# Substitutions in a minibinder against a GNAT family N-acetyltransferase

Target, a GNAT family N-acetyltransferase: MNIRKAKAADIDAIEKIYDDIHTAEEKGEQTTGWIRGVYPVRATAEAGLRRGDLYVMDDGGRLLGSAMINYIQVDVYKDGKWEYEAADDEVCVLHTLVISPCAKGRGCGRAFLKFYEDYALQHGCHELRIDTNERNTVARAMYKKHGYKEIGIVPTVFNGIPNVMLVMLEKRI

Starting minibinder: MISPSLQRNIRRYIRARQLFFFYLRKFLEMEEDGEYDEEIANFLERLEKQIEELYAKIIKQIREM

A model of the two together, with the target as the first chain:
Amino acid sequence: MNIRKAKAADIDAIEKIYDDIHTAEEKGEQTTGWIRGVYPVRATAEAGLRRGDLYVMDDGGRLLGSAMINYIQVDVYKDGKWEYEAADDEVCVLHTLVISPCAKGRGCGRAFLKFYEDYALQHGCHELRIDTNERNTVARAMYKKHGYKEIGIVPTVFNGIPNVMLVMLEKRI
Amino acid sequence: MISPSLQRNIRRYIRARQLFFFYLRKFLEMEEDGEYDEEIANFLERLEKQIEELYAKIIKQIREM
Repeated sequence: MNIRKAKAADIDAIEKIYDDIHTAEEKGEQTTGWIRGVYPVRATAEAGLRRGDLYVMDDGGRLLGSAMINYIQVDVYKDGKWEYEAADDEVCVLHTLVISPCAKGRGCGRAFLKFYEDYALQHGCHELRIDTNERNTVARAMYKKHGYKEIGIVPTVFNGIPNVMLVMLEKRI
Repeated sequence: MISPSLQRNIRRYIRARQLFFFYLRKFLEMEEDGEYDEEIANFLERLEKQIEELYAKIIKQIREM
């Protein structure tokens, strides 16, 4: 199991993971608050590839998950009651963490969080900020288990969807 | 001698400038392909402000030495 930068050849597999997540949510098997055709979509991954901030978890050629790791805070973060003051160059953000439903129970989320935290330290960032949909209780529990503190819940328009409630999470390392 | 605080601000300034050039290049490459990434544009604007603030802070610290 190896977390590495995505390549162009990975895009089809990442899109499949997005599709499987959307299917699982439509069946009531998980709650992300995302909508098929809106976010995440193939173009989401393509943009991350072009920015150079898209990562994948590769297990012998099979992709188990994906995320984007960068320094670009979501717009609503300006309204956050963050415990630690930090400038944009000091904050590392994890976006769009997805784990294939077929890889459930293998510690993939934990491995991605460890990689993200190591990445942040290597790049001089000691302030970690993440958000997730308030209804995504699985993600919220995972972040809490790994030391992230929920600092607030704010309403937003997320990818054109009004009244999305985002939980903002913070960890200082 | 350079204080730990001044050393940190210099490293942050250099890093912010490196991030700015990296994302500016990506923004321009995407624009040449007919794509406009508003998130990168907004980030570049925020980085520019941070660079300006860090520079001012560094100069003030040097003058107070």

All structures and binding outcomes here are computed predictions, and none is a measurement.

## Helix 2 and the edges of the interface

The first mutant carries the binder substitution Q50R, and predicted affinity rises. The starting design, with Gln50 on helix 2, has no reliable binding mode. The binder's new Arg50 rests against target Ala87 and forms salt bridges with target Asp89 and Glu90, so its long, positive side chain probably anchors the helix on this acidic patch. This mutant becomes the parent sequence.

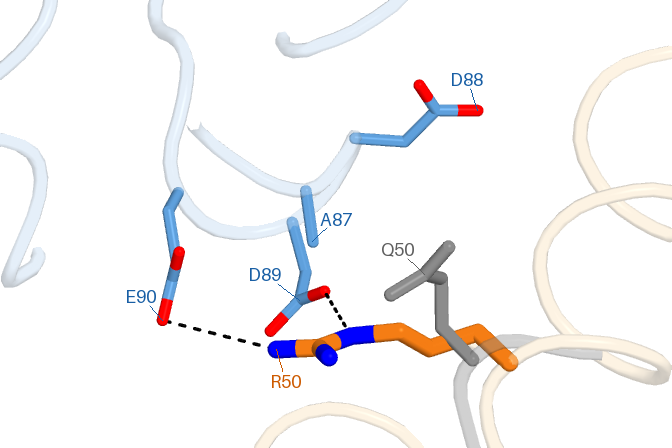
Q50R beside target Ala87, Asp88, Asp89 and Glu90, with the old side chain gray, the new one orange and target residues blue. Dashes in these pictures mark polar contacts in a single prediction; the text counts only contacts that most of the models share.

With M30E and L47K, predicted affinity falls sharply. In the parent sequence, binder Met30 lies against the target's Arg50 and Arg51, while binder Leu47 grazes target Asp89. Both new charges look complementary to these neighbors, yet the mutant cannot be placed reliably. The contacts do not explain the result, and neither substitution is kept.

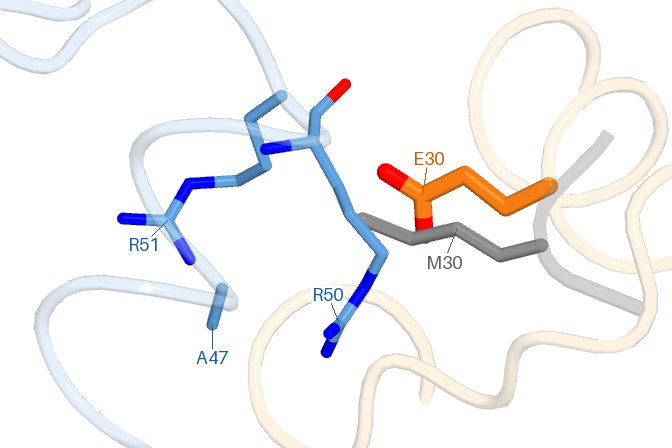
M30E with target Ala47, Arg50 and Arg51.

Combining R8M with E39N brings a large rise in predicted affinity. Binder position 8 makes no stable contact before or after. Binder Glu39 only brushes target Ile72, whereas Asn39 lightly touches the stretch from Ile72 to Asp75. Binder Tyr23 and Ile40 gain packing against target Ile72, while some contacts with target Arg50 and Arg51 disappear. Removing a negative charge near target Asp75 may help, although neither substitution is tested alone. Both enter the parent sequence.

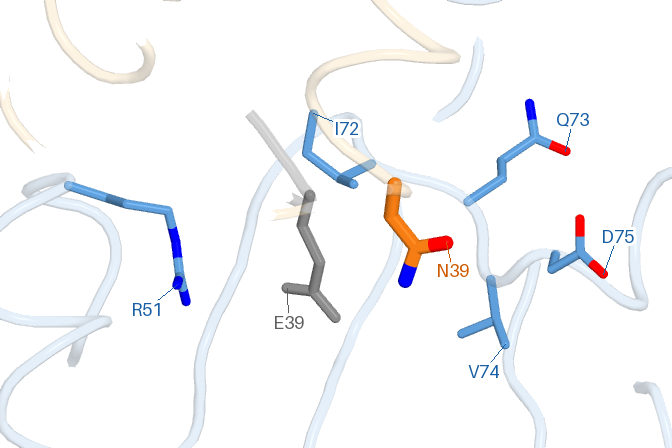
E39N with target Arg51 and Ile72 to Asp75.

## The binding face of helix 1

Predicted affinity falls with R15F and L47F. Binder Arg15 donates hydrogen bonds to the backbone of target Asp89 and His123, which Phe15 exchanges for packing against target Tyr71 and His123. Binder Phe47 reaches target Asp88 as well as the Asp89 that leucine touches. The aromatic packing may not repay the lost hydrogen bonds, but either substitution could be responsible, and both are dropped.

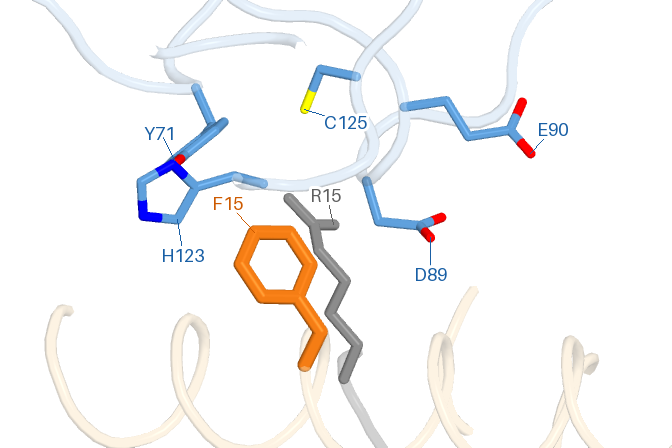
R15F with target Tyr71, Asp89, Glu90 and His123.

R12E alone causes a steep fall in predicted affinity. Binder Arg12 forms a salt bridge with target Glu90, and the glutamate mutant has no dependable pose. Reversing the charge probably turns attraction into repulsion, and Arg12 stays.

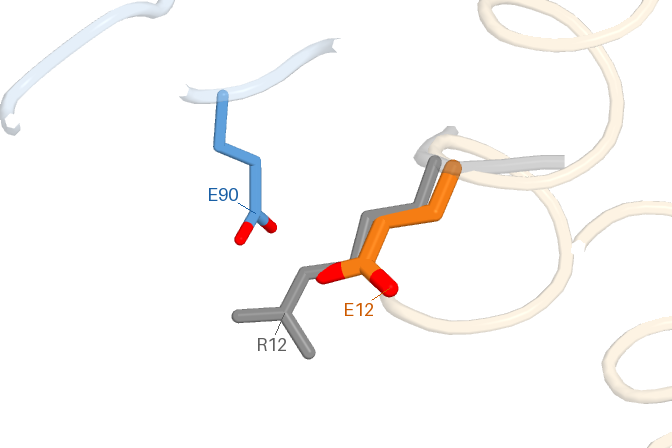
R12E with target Glu90.

For F22Y, predicted affinity rises. Binder Phe22 only skims target Arg51, whereas Tyr22 forms a hydrogen bond to that residue's backbone. The added hydroxyl plausibly accounts for the gain by giving the ring a polar contact, and Tyr22 is carried forward.

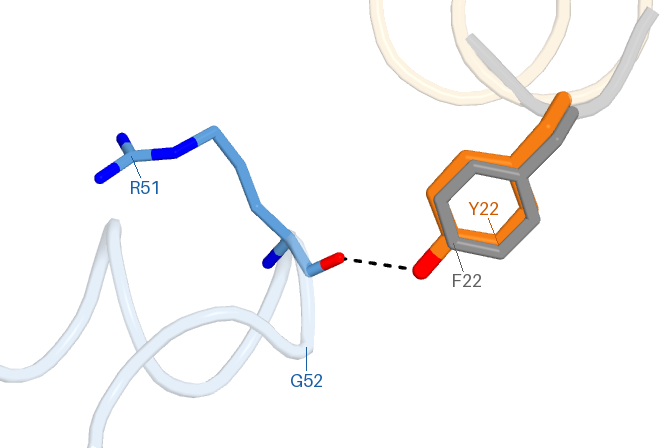
F22Y with target Arg51 and Gly52.

## Contacts across both helices

The mutant with R50L and K60R shows a large fall in predicted affinity. Binder Leu50 still lies against target Ala87 and Asp89, but cannot make arginine's salt bridges to Asp89 and Glu90. Binder position 60 has no lasting contact with either side chain. The lost charge at position 50 is therefore the likelier cause, suggesting that packing alone is insufficient there. The parent sequence is unchanged.

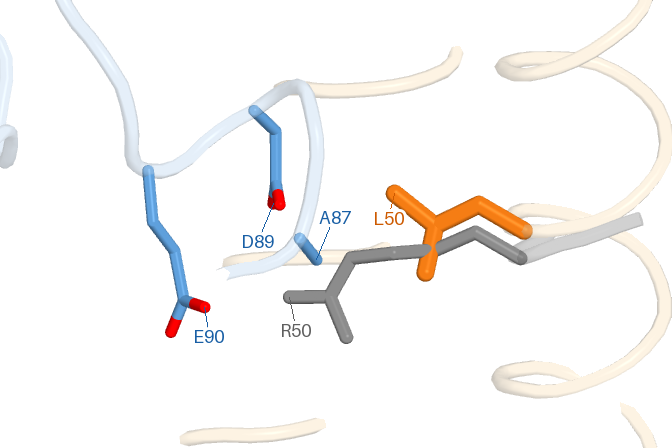
R50L with target Ala87, Asp89 and Glu90.

When R15E is paired with R50H, predicted affinity falls steeply. No clear binding mode remains. Glutamate cannot donate the hydrogen bonds that binder Arg15 makes to the target backbone. Histidine, shorter and mostly neutral, is unlikely to replace the salt bridges from binder Arg50 to target Asp89 and Glu90. Both losses may contribute, and neither substitution is retained.

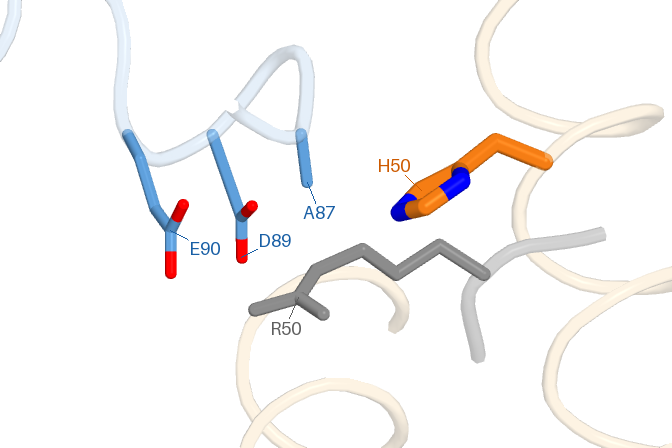
R50H with target Ala87, Asp89 and Glu90.

D37S and F43K together produce a rise in predicted affinity. Binder position 37, in the loop, has no persistent contact in either form. Binder Phe43 sits against target Tyr71, Ile72 and Asp88, whereas Lys43 merely grazes Gln73. The binder shifts, bringing its Met8 onto target His123 and Gly124 and its Arg15 onto target Tyr71, while its Tyr22 loses the hydrogen bond to target Arg51. The gain may come from this repositioning, since neither new side chain makes much contact. Both substitutions join the parent sequence.

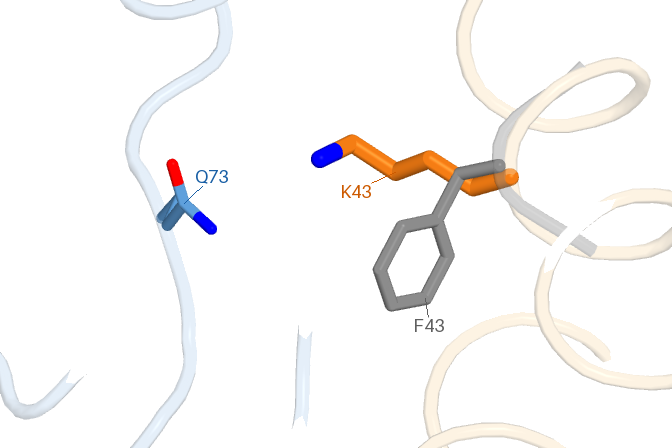
F43K with target Gln73, the old binder laid onto the new pose.

Predicted affinity falls sharply with L19Y and Y23R. Binder Leu19 fits against target Tyr71 and Asp88, and binder Tyr23 lightly touches target Ile72 and Gln73. The mutant has no convincing placement. A larger ring at position 19 may crowd the interface, but its effect cannot be separated from that of Arg23. Both are discarded.

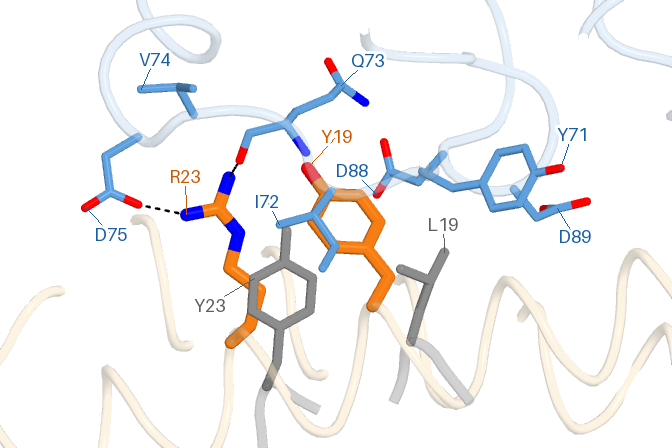
L19Y and Y23R with target Tyr71 to Asp75, Asp88 and Asp89.

## Around target Asp89 and Glu90

With R12A and Y22R, predicted affinity falls far below that of the parent sequence. Binder Ala12 only brushes target Asp89, losing arginine's salt bridge to target Glu90 and its hydrogen bond to the Gly124 backbone. Binder Arg22 preserves tyrosine's packing against target Ile72 but puts a positive charge near target Arg51. Lost attraction and added repulsion may both matter, and the pair is dropped.

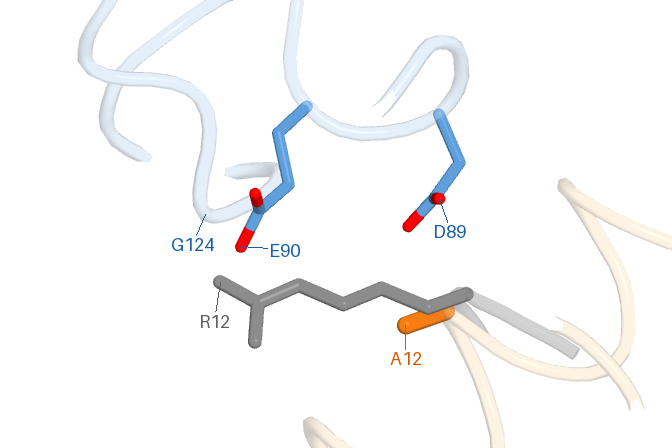
R12A with target Asp89, Glu90 and Gly124.

A large fall in predicted affinity follows M8N and R50E. Binder Asn8 retains only a glancing contact with target Gly124, where methionine lies against both His123 and Gly124. Binder Glu50 replaces the salt bridges to target Asp89 and Glu90 with a like charge beside Asp89. This fits a preference for arginine at position 50, though the lost methionine packing may add to the cost. Neither is kept.

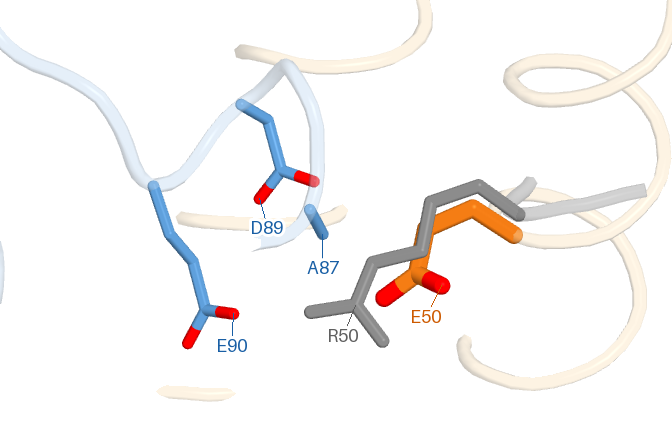
R50E with target Ala87, Asp89 and Glu90.

The single substitution A16E makes predicted affinity fall steeply. Binder Ala16 just reaches target Asp89, and the mutant lacks a reliable pose. Glutamate probably brings both bulk and negative charge too close to the acidic patch, so alanine stays.

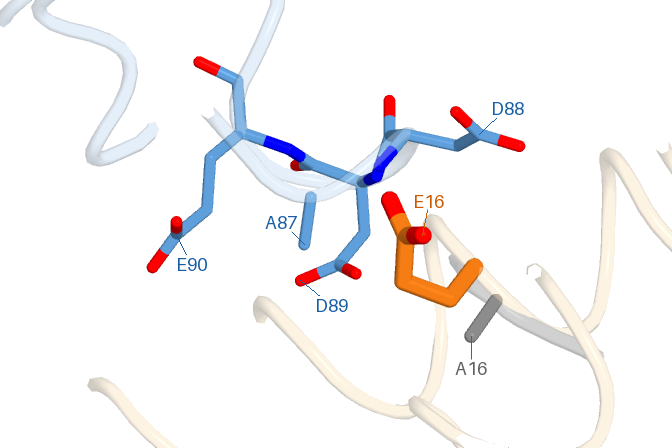
A16E laid onto the earlier design's pose, with target Ala87 to Glu90.

For R12Y with N39H, predicted affinity falls. Binder Tyr12 keeps a hydrogen bond to the backbone of target Gly124 and lies against Asp89 and Glu90, but forms no salt bridge. Binder His39 preserves asparagine's packing against target Lys78 without its hydrogen bond to Asp75. These polar losses apparently outweigh new contacts elsewhere, including a salt bridge from binder Lys26 to target Asp75. The parent sequence stands.

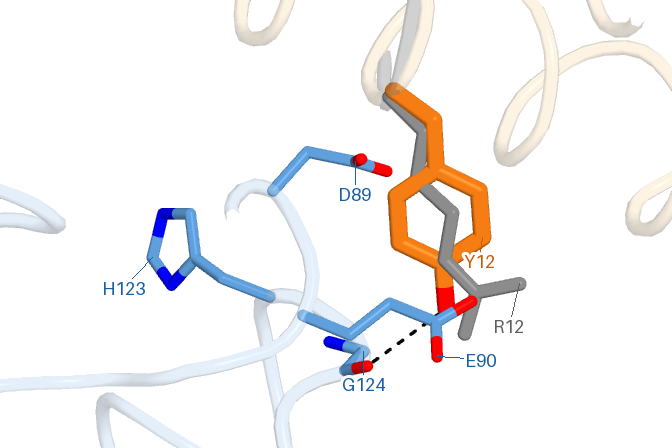
R12Y with target Asp89, Glu90, His123 and Gly124.

L54A leads to a fall in predicted affinity. Binder Leu54 only skims target Asp89, and Ala54 has no stable contact. Although some contacts form elsewhere, binder Met8 loses its packing against target His123 and Gly124, as does binder Arg12 against target Glu90. Leucine may thus support the interface indirectly, and it is retained.

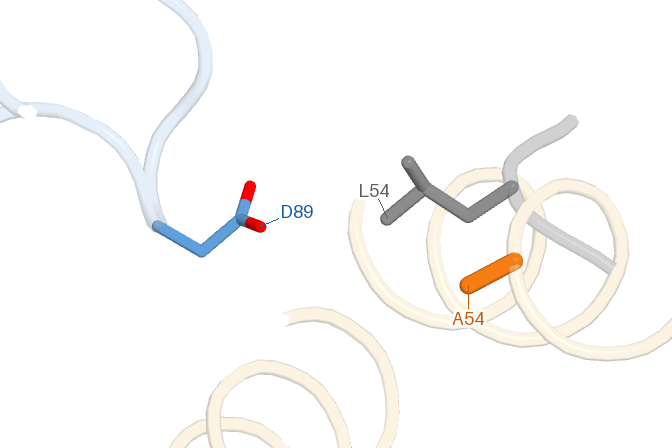
L54A with target Asp89.

With K43L and R50Y, predicted affinity falls sharply. Binder Leu43 packs against target Tyr71 and Asp88, where lysine only grazes Gln73. Binder Tyr50 still touches target Ala87 but lacks the salt bridges to Asp89 and Glu90. The binder shifts, and its Met8 and Arg12 lose packing. The lost charge at position 50 is again a plausible cause, though it is not isolated, and neither substitution is adopted.

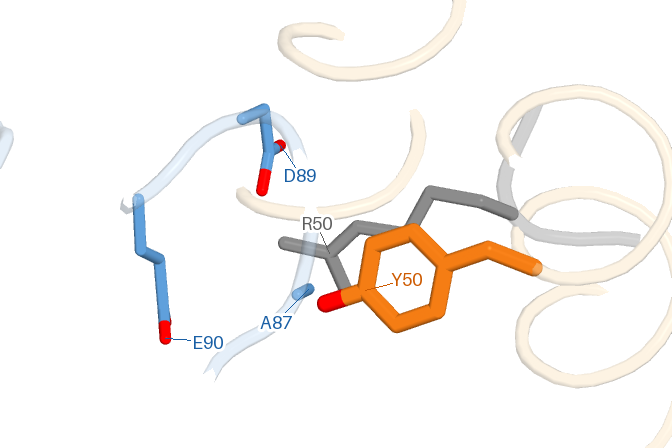
R50Y with target Ala87, Asp89 and Glu90.

## The complete interface

The best design carries R8M, F22Y, D37S, E39N, F43K and Q50R. Its interface is modelled with confidence, and its predicted affinity is far above that of the starting design.

Final minibinder: MISPSLQMNIRRYIRARQLFFYYLRKFLEMEEDGEYSENIANKLERLEKRIEELYAKIIKQIREM

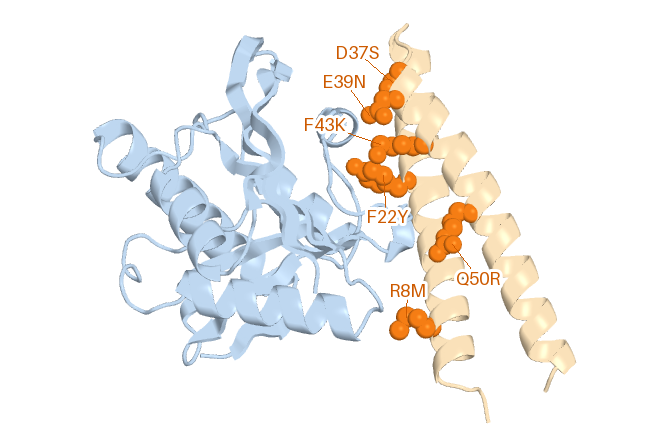
The final complex, with the target pale blue, the binder pale orange and side chains that differ from the start as orange spheres.

The predictions favor a binder that presents arginines to the target's acidic Asp88, Asp89 and Glu90. Binder Arg50 pairs with Asp89 and Glu90, and binder Arg12 pairs with Glu90; single substitutions support both. Binder Arg15 donates hydrogen bonds to the backbone of target Asp89 and His123. Binder Arg46, which is never varied, forms a salt bridge with target Asp88.

Around these charges, the favored design uses nonpolar or aromatic side chains for packing: Met8 against target His123 and Gly124, Leu19 against target Tyr71 and Asp88, Tyr22 against target Ile72, and Leu47 against target Asp88. It also places a neutral, polar Asn39 beside target Asp75, and keeps a small Ala16 and a larger hydrophobic Leu54. The evidence at binder positions 8, 15, 19, 39 and 47 is less direct, because it comes only from paired substitutions.

The predictions disfavor acidic side chains facing the acidic patch, most clearly at binder positions 12 and 16. They also disfavor every mutant that trades the arginine at position 12, 15 or 50 for an uncharged residue, even when the replacement still packs against the target.